# Fitting a minibinder to a ParB/Sulfiredoxin domain protein

A tryptophan sat on a loop of the target, its broad indole ring surrounded by side chains from the starting binder. The target was a ParB/Sulfiredoxin domain-containing protein from a Berkelbacteria bacterium, possibly just one domain of it, and the binder was an 85-residue, three-helix miniprotein. Nothing was tested at the bench: all structures and binding effects here were model predictions.

Target sequence: MRLIVQQDGWEVTMEQEQRPDDRREQVETTNLAGRVYEIRALQPIADRLPTEHVPVSQLQEAVGKGNTYWFDRNGRDLGPYQLLVDWETAIKNPASADHIATINRADLTRPIWIYQDGTVFDGIHRLTRAVRDDVKQIPIKRFAKSDLPKTS

Starting binder: MSLEEERAEKKERALVFLRKFIRAYERGLVTSEEVRRFASLLERIKELYEAFPSSGNPEEILREMEKVLVELRRILEGAYGGRNR

The binder's first two helices met that tryptophan, target W10, and a nearby hydrophobic patch of L3, V12 and M14. Its third helix lay against target W70, F71, D98 and H99. Each design made several replacements in the best binder so far, called the parent, so no outcome could be pinned on one alone.

## Design 1

With L18N + L42V + Y49L + E77Q, predicted affinity fell sharply. The model could not place this binder reliably. In the parent, L18, L42 and Y49 all touched target W10, so smaller or more polar side chains probably weakened the ring's enclosure. Binder E77, also replaced, had hydrogen-bonded to target H99 and the backbone of F71.

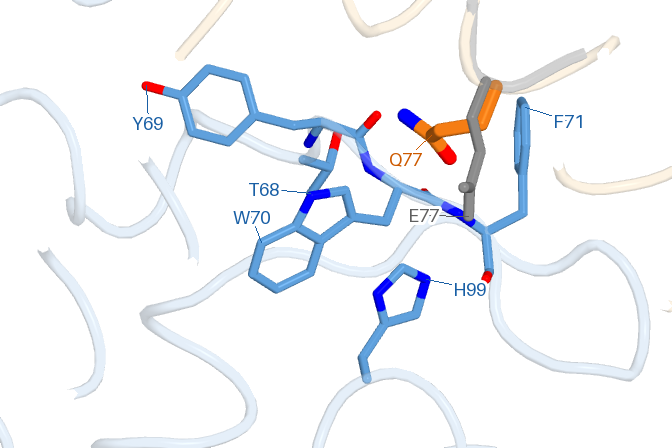
E77Q laid onto the parent's pose near target W70, F71 and H99, with the old side chain gray, the new one orange and target residues blue. Here and below, any dashes link polar atoms that lie close in one sampled model; the text counts only contacts that most of the models share.

## Design 2

Y25F + R36W + V70T outperformed the parent in silico and was carried forward. On helix 2, W36 spread across target M14 and the loop from E17 to P20, where a flat ring may have fitted better than a flexible arginine. On helix 1, F25 gave up the tyrosine's hydrogen bond to the target L3 backbone but lay against M1, R2 and L3. T70, like the valine, only grazed target D98.

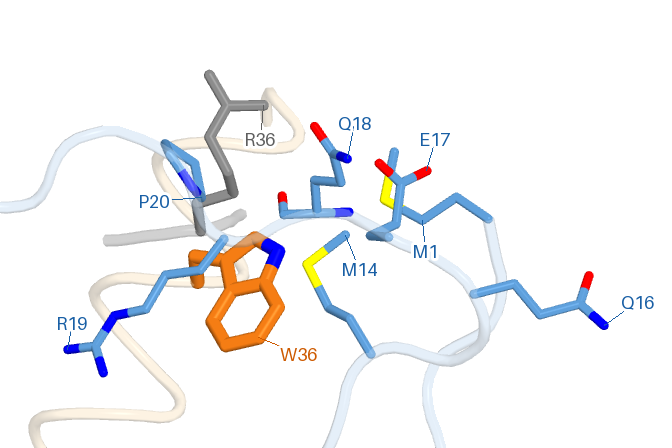
R36W beside target M14 and the stretch from Q16 to P20.

## Design 3

F17D + V35W + W36D + G82D was far less likely to bind, by the model, and no dependable complex emerged. Aspartates replaced the rings that had covered target G75 (binder F17) and M14 and P20 (binder W36), and burying charge there would be costly. A tryptophan at 35 may also have crowded target M14.

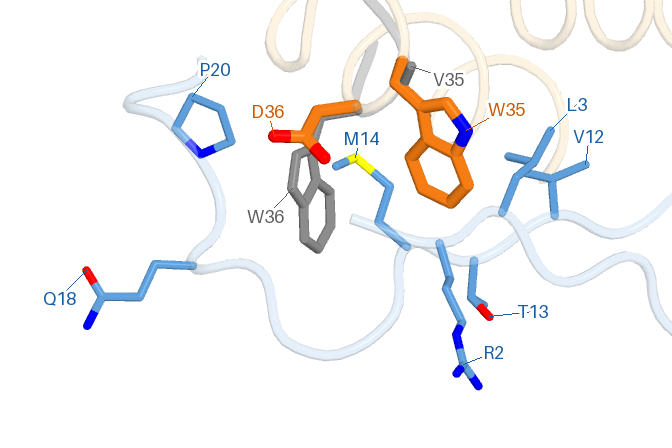
V35W and W36D laid onto the parent's pose near target L3, V12, M14 and P20.

## Design 4

Predicted affinity rose with E33S + E34Q + I75T + G78N, making this the new parent. Binder E34 had made no lasting contact, but Q34 hydrogen-bonded to target T29 and the backbone of V27. On helix 3, N78 settled against target Q26 and E28, while its backbone bonded to T29. Neutral amides plausibly suited this polar stretch, which carries its own glutamates. S33 surrendered a salt bridge to target R24, and T75 just brushed target Q26.

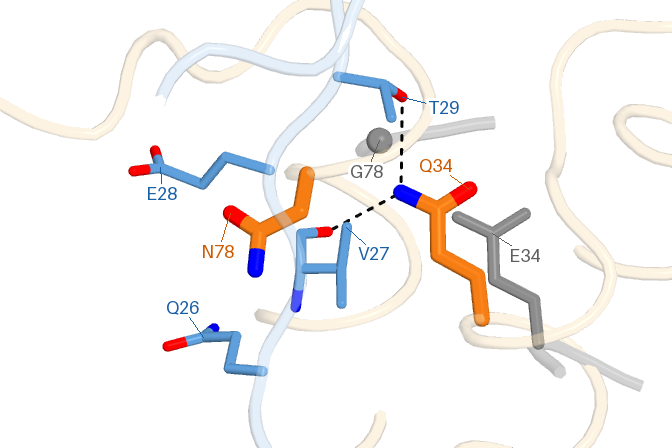
G78N and E34Q along target Q26, V27, E28 and T29.

## Design 5

V16L + K46Q + E66A + E77Q scored far below the parent. Q46 still touched target W10 but lost the lysine's salt bridge to E11. Q77 kept the hydrogen bonds to target F71 and H99 but lost contact with W70, suggesting that those bonds alone were not enough and that charge might matter. L16 still met target G75, and A66 gave up only a faint contact.

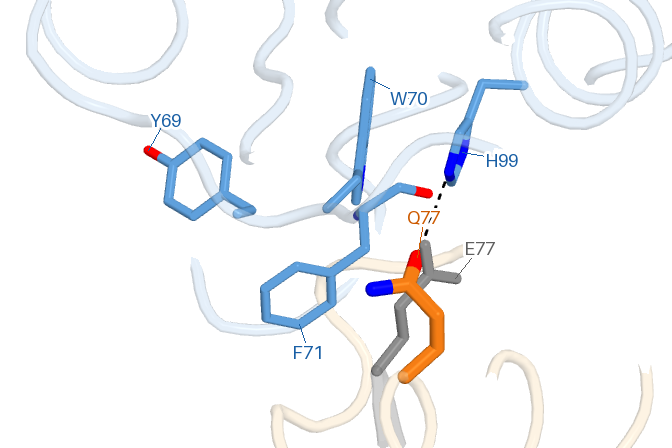
E77Q among target Y69, W70, F71 and H99.

## Design 6

I22V + L42M + K67P left predicted affinity about level, and the parent stayed. The shorter V22 drew back from target V5, while M42 shifted from target V12 to W10, one greasy contact for another. Position 67 had no lasting contact with the target before or after.

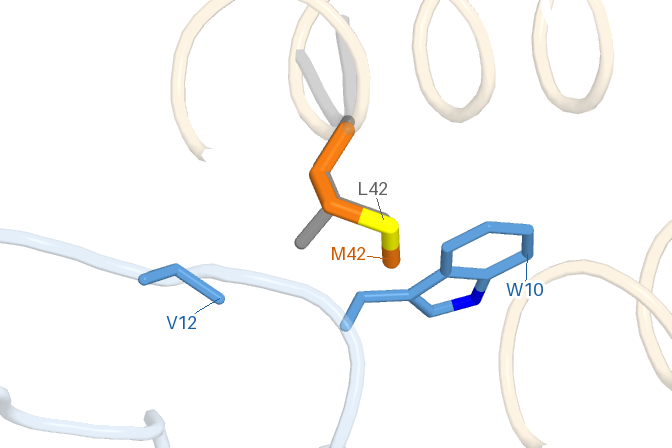
L42M next to target W10 and V12.

## Design 7

S40D + K46R + E77N + G82K underperformed by a wide margin in silico. D40 gained salt bridges to target R19 and R24, but R46 lost the one to E11. The shorter N77 held the target F71 backbone without reaching H99. In the binder's tail, K82 leaned on target Y69, losing the glycine's backbone bond to T29. The new charge pairs apparently could not offset these losses.

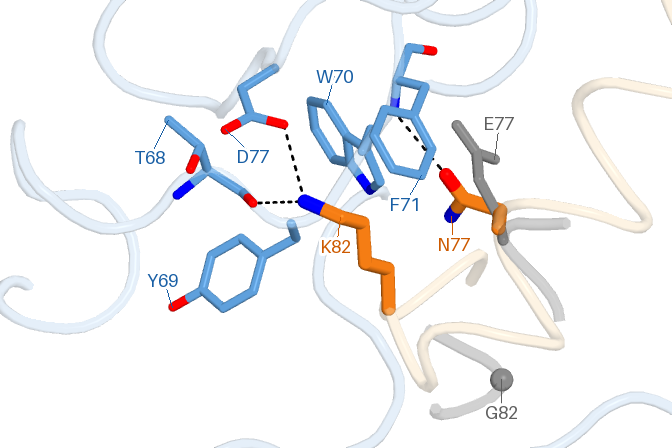
G82K and E77N near target Y69, W70 and F71, with the old binder laid onto the new pose.

## Design 8

R13E + F17N + E77F brought a steep decrease in predicted affinity, leaving no trustworthy pose. In the parent, R13 had bonded to the target R73 backbone and F17 had covered target G75. Both were replaced, and a phenylalanine side chain at 77 could not supply the glutamate's hydrogen bonds, so this side of the interface probably lost its footing.

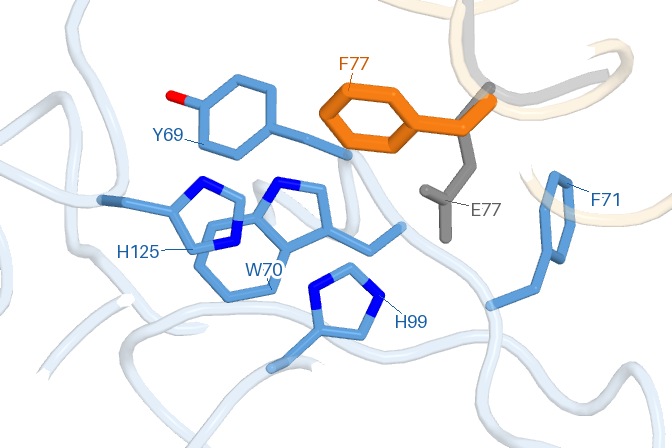
E77F laid onto the parent's pose near target W70, F71 and H99.

## Design 9

A14F + N78D + R83M scored below the parent. D78 kept only glancing contact with target Q26, E28 and T29, perhaps because E28 repelled it. F14 touched target W10, as the alanine had. In the tail, M83 stayed against target Y69 and F121, let go of I124 and gained a backbone bond to W70.

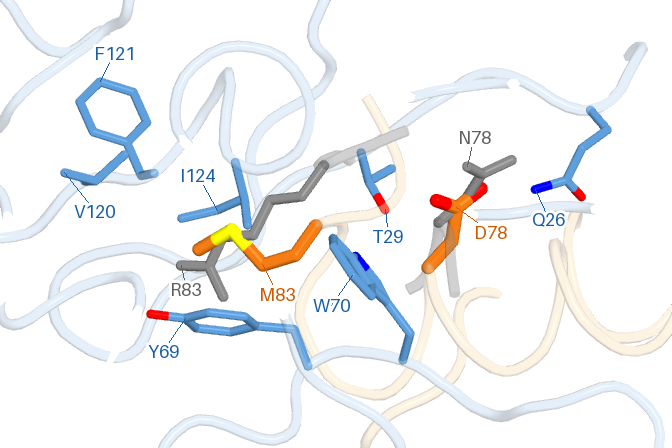
R83M and N78D with target Q26, T29, Y69, W70 and F121.

## Design 10

For V16I + F17Y + S33V + R74W, predicted affinity fell a long way. Y17 added a hydrogen bond to the target R73 backbone, V33 met target P20 and V27, and W74 rested on target Q26. I16 loosened from target G75, and binder N78 lost a backbone bond to target T29. These modest shifts did not explain the size of the drop.

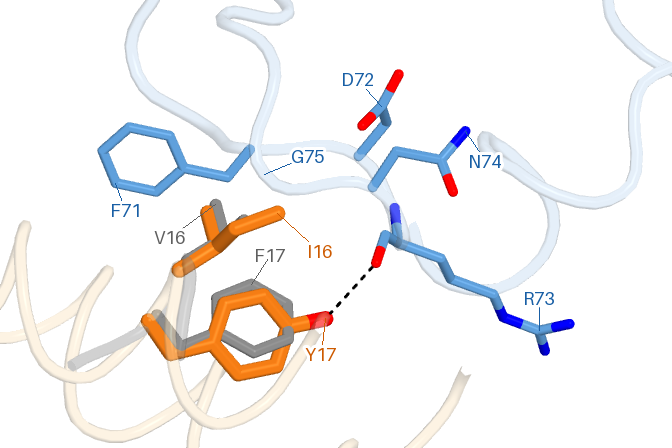
F17Y and V16I beside target R73, N74 and G75.

## Design 11

The model judged R13V + F25V + W36R less likely to bind. R36 formed a salt bridge with target D22 but left R19 and P20 uncovered. V25 reached target L3 but no longer M1, and V13 touched target N74 instead of bonding to the R73 backbone. The result fitted a preference for rings at 25 and 36.

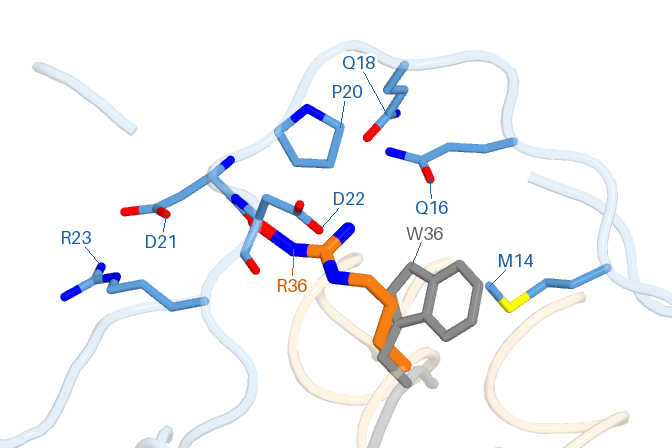
W36R near target M14, P20 and D22.

## Design 12

R19P + V30A + R83G scored above the parent and took its place. Neither P19 nor A30 held a lasting target contact. G83 gave up the arginine's contacts with target Y69, F121 and I124, while binder G82 gained a backbone bond to target W70 and binder N84 reached target I39. A more flexible tail may have settled more comfortably, though the contacts offered no firm explanation.

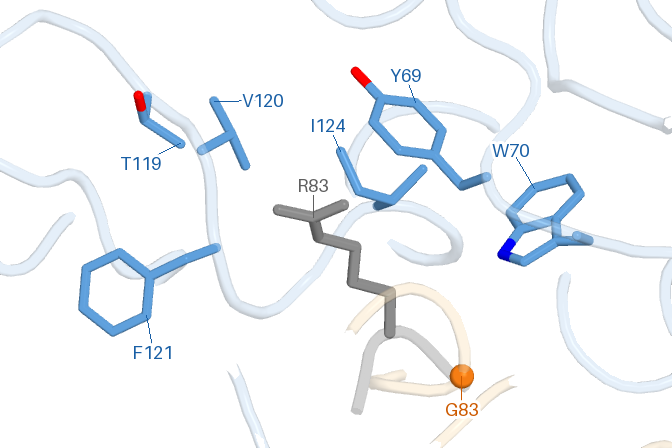
R83G near target Y69, W70, F121 and I124.

## Design 13

Predicted affinity decreased with K20L + F25I + I45P + Y49W. I25 scarcely reached target L3, again suggesting that a ring fitted better. L20 still touched target F71, and P45 and W49 still touched W10. Proline may have distorted helix 2, however, and neighbouring K46 lost its salt bridge to target E11.

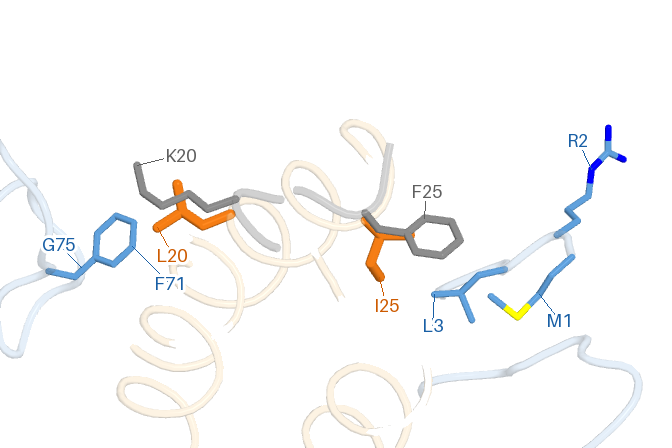
K20L and F25I with target L3 and F71.

## Design 14

K20E + T70S + R74K + E77A scored far below the parent, and its placement was too uncertain to read contacts from. Alanine removed the side chain that had linked helix 3 to target F71 and H99, a likely liability. K20E also reversed a charge beside target F71. S70 and K74 were milder changes, near target D98 and Q26.

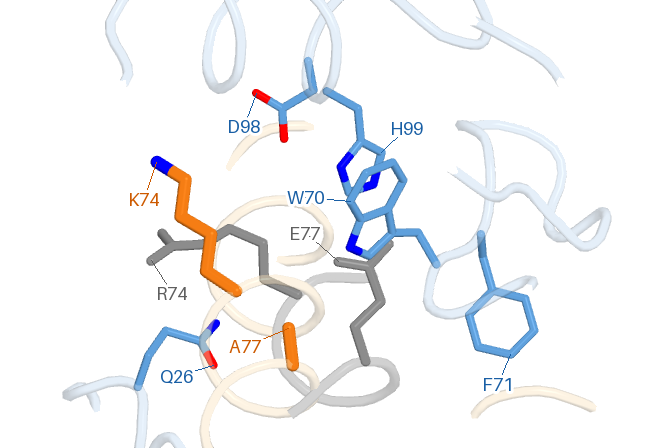
E77A and R74K laid onto the parent's pose near target Q26, F71 and H99.

## Design 15

L18Y + L42M + N78L underperformed in silico. Binder positions 18 and 42 both kept target V12 but lost W10, leaving the indole less enclosed. L78 rested on target Q26 and E28 without the asparagine's hydrogen bonds to Q26 and T29. Either loss could have contributed.

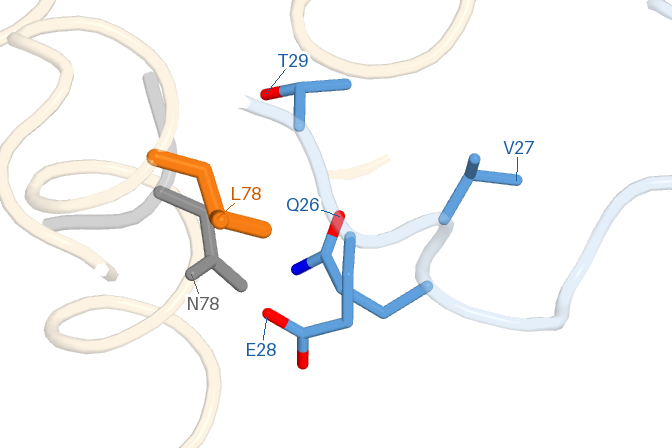
N78L against target Q26, V27, E28 and T29.

## Design 16

E66N + E71L + N78V + G82I sent predicted affinity far lower. Binder E71 and N78 had both hydrogen-bonded to target Q26, and their nonpolar replacements did not, although V78 kept a backbone bond to T29. I82 touched target Y69 but lost the glycine's bond to W70, while N66 shed only a faint contact. Stripping Q26 of these partners probably hurt.

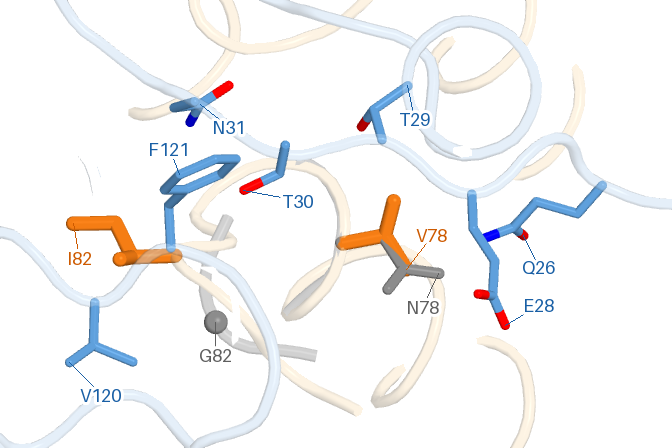
N78V and G82I near target Q26, E28, T29 and F121.

## Design 17

R13Y + L76E + G83R was much less likely to bind, by the model. E76 put a charge against the target F71 ring, where leucine was the more natural partner, and binder R73 lost its hydrogen bond to target H99. Y13 moved from target R73 to N74. The restored R83 regained target Y69, F121 and I124, but that did not rescue the design.

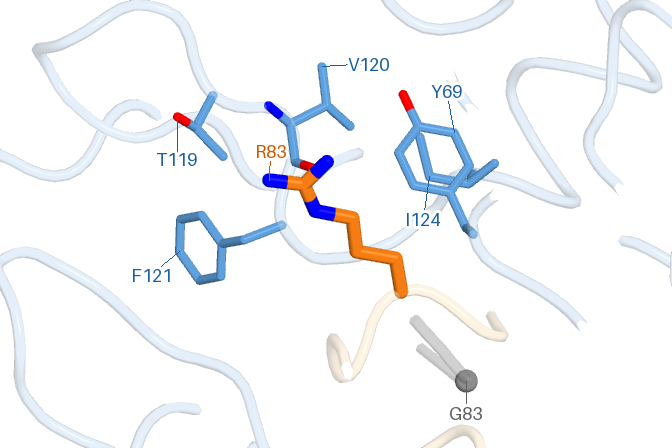
G83R near target Y69, V120, F121 and I124, with the old binder laid onto the new pose.

## What the predictions favor

Design 12 was the best overall, scoring far above the start with a confidently modelled interface. It combined Y25F + R36W + V70T, E33S + E34Q + I75T + G78N and R19P + V30A + R83G.

Final binder: MSLEEERAEKKERALVFLPKFIRAFERGLATSSQVWRFASLLERIKELYEAFPSSGNPEEILREMEKVLTELRRTLENAYGGGNR

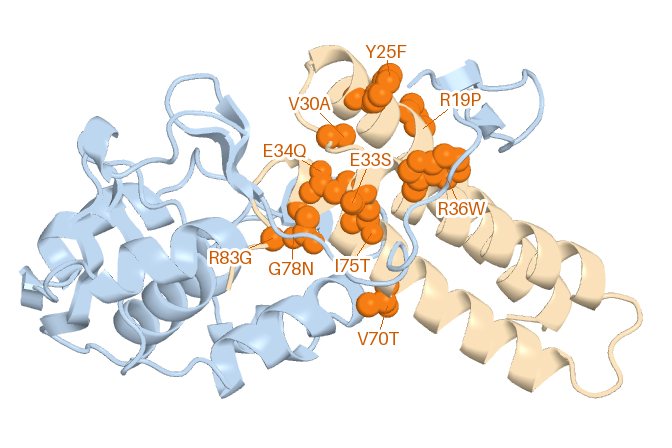
The final complex, with the target pale blue, the binder pale orange and side chains that differ from the start as orange spheres.

With the caveat that replacements always came in groups, the predictions favored a hydrophobic cradle for target W10, including binder L18, L42, I45 and Y49, with K46 pairing with target E11. They favored aromatic rings at binder 17, 25 and 36, covering target G75, L3, and M14 and P20 respectively.

At target F71 and H99, the preferred arrangement was binder L76 beside a glutamate at 77. Every design that replaced E77, even with glutamine, scored far lower. Target Q26 to T29 was best served by hydrogen-bonding partners at binder 34, 71 and 78, and the tail fared best with glycines at 82 and 83.

The changes to avoid, by the model, were acids on hydrophobic contacts, aliphatic residues in place of F25, acidic or greasy side chains at 78, and side chains at 82. A new salt bridge at the rim was no assurance of higher predicted affinity when these central contacts were disturbed.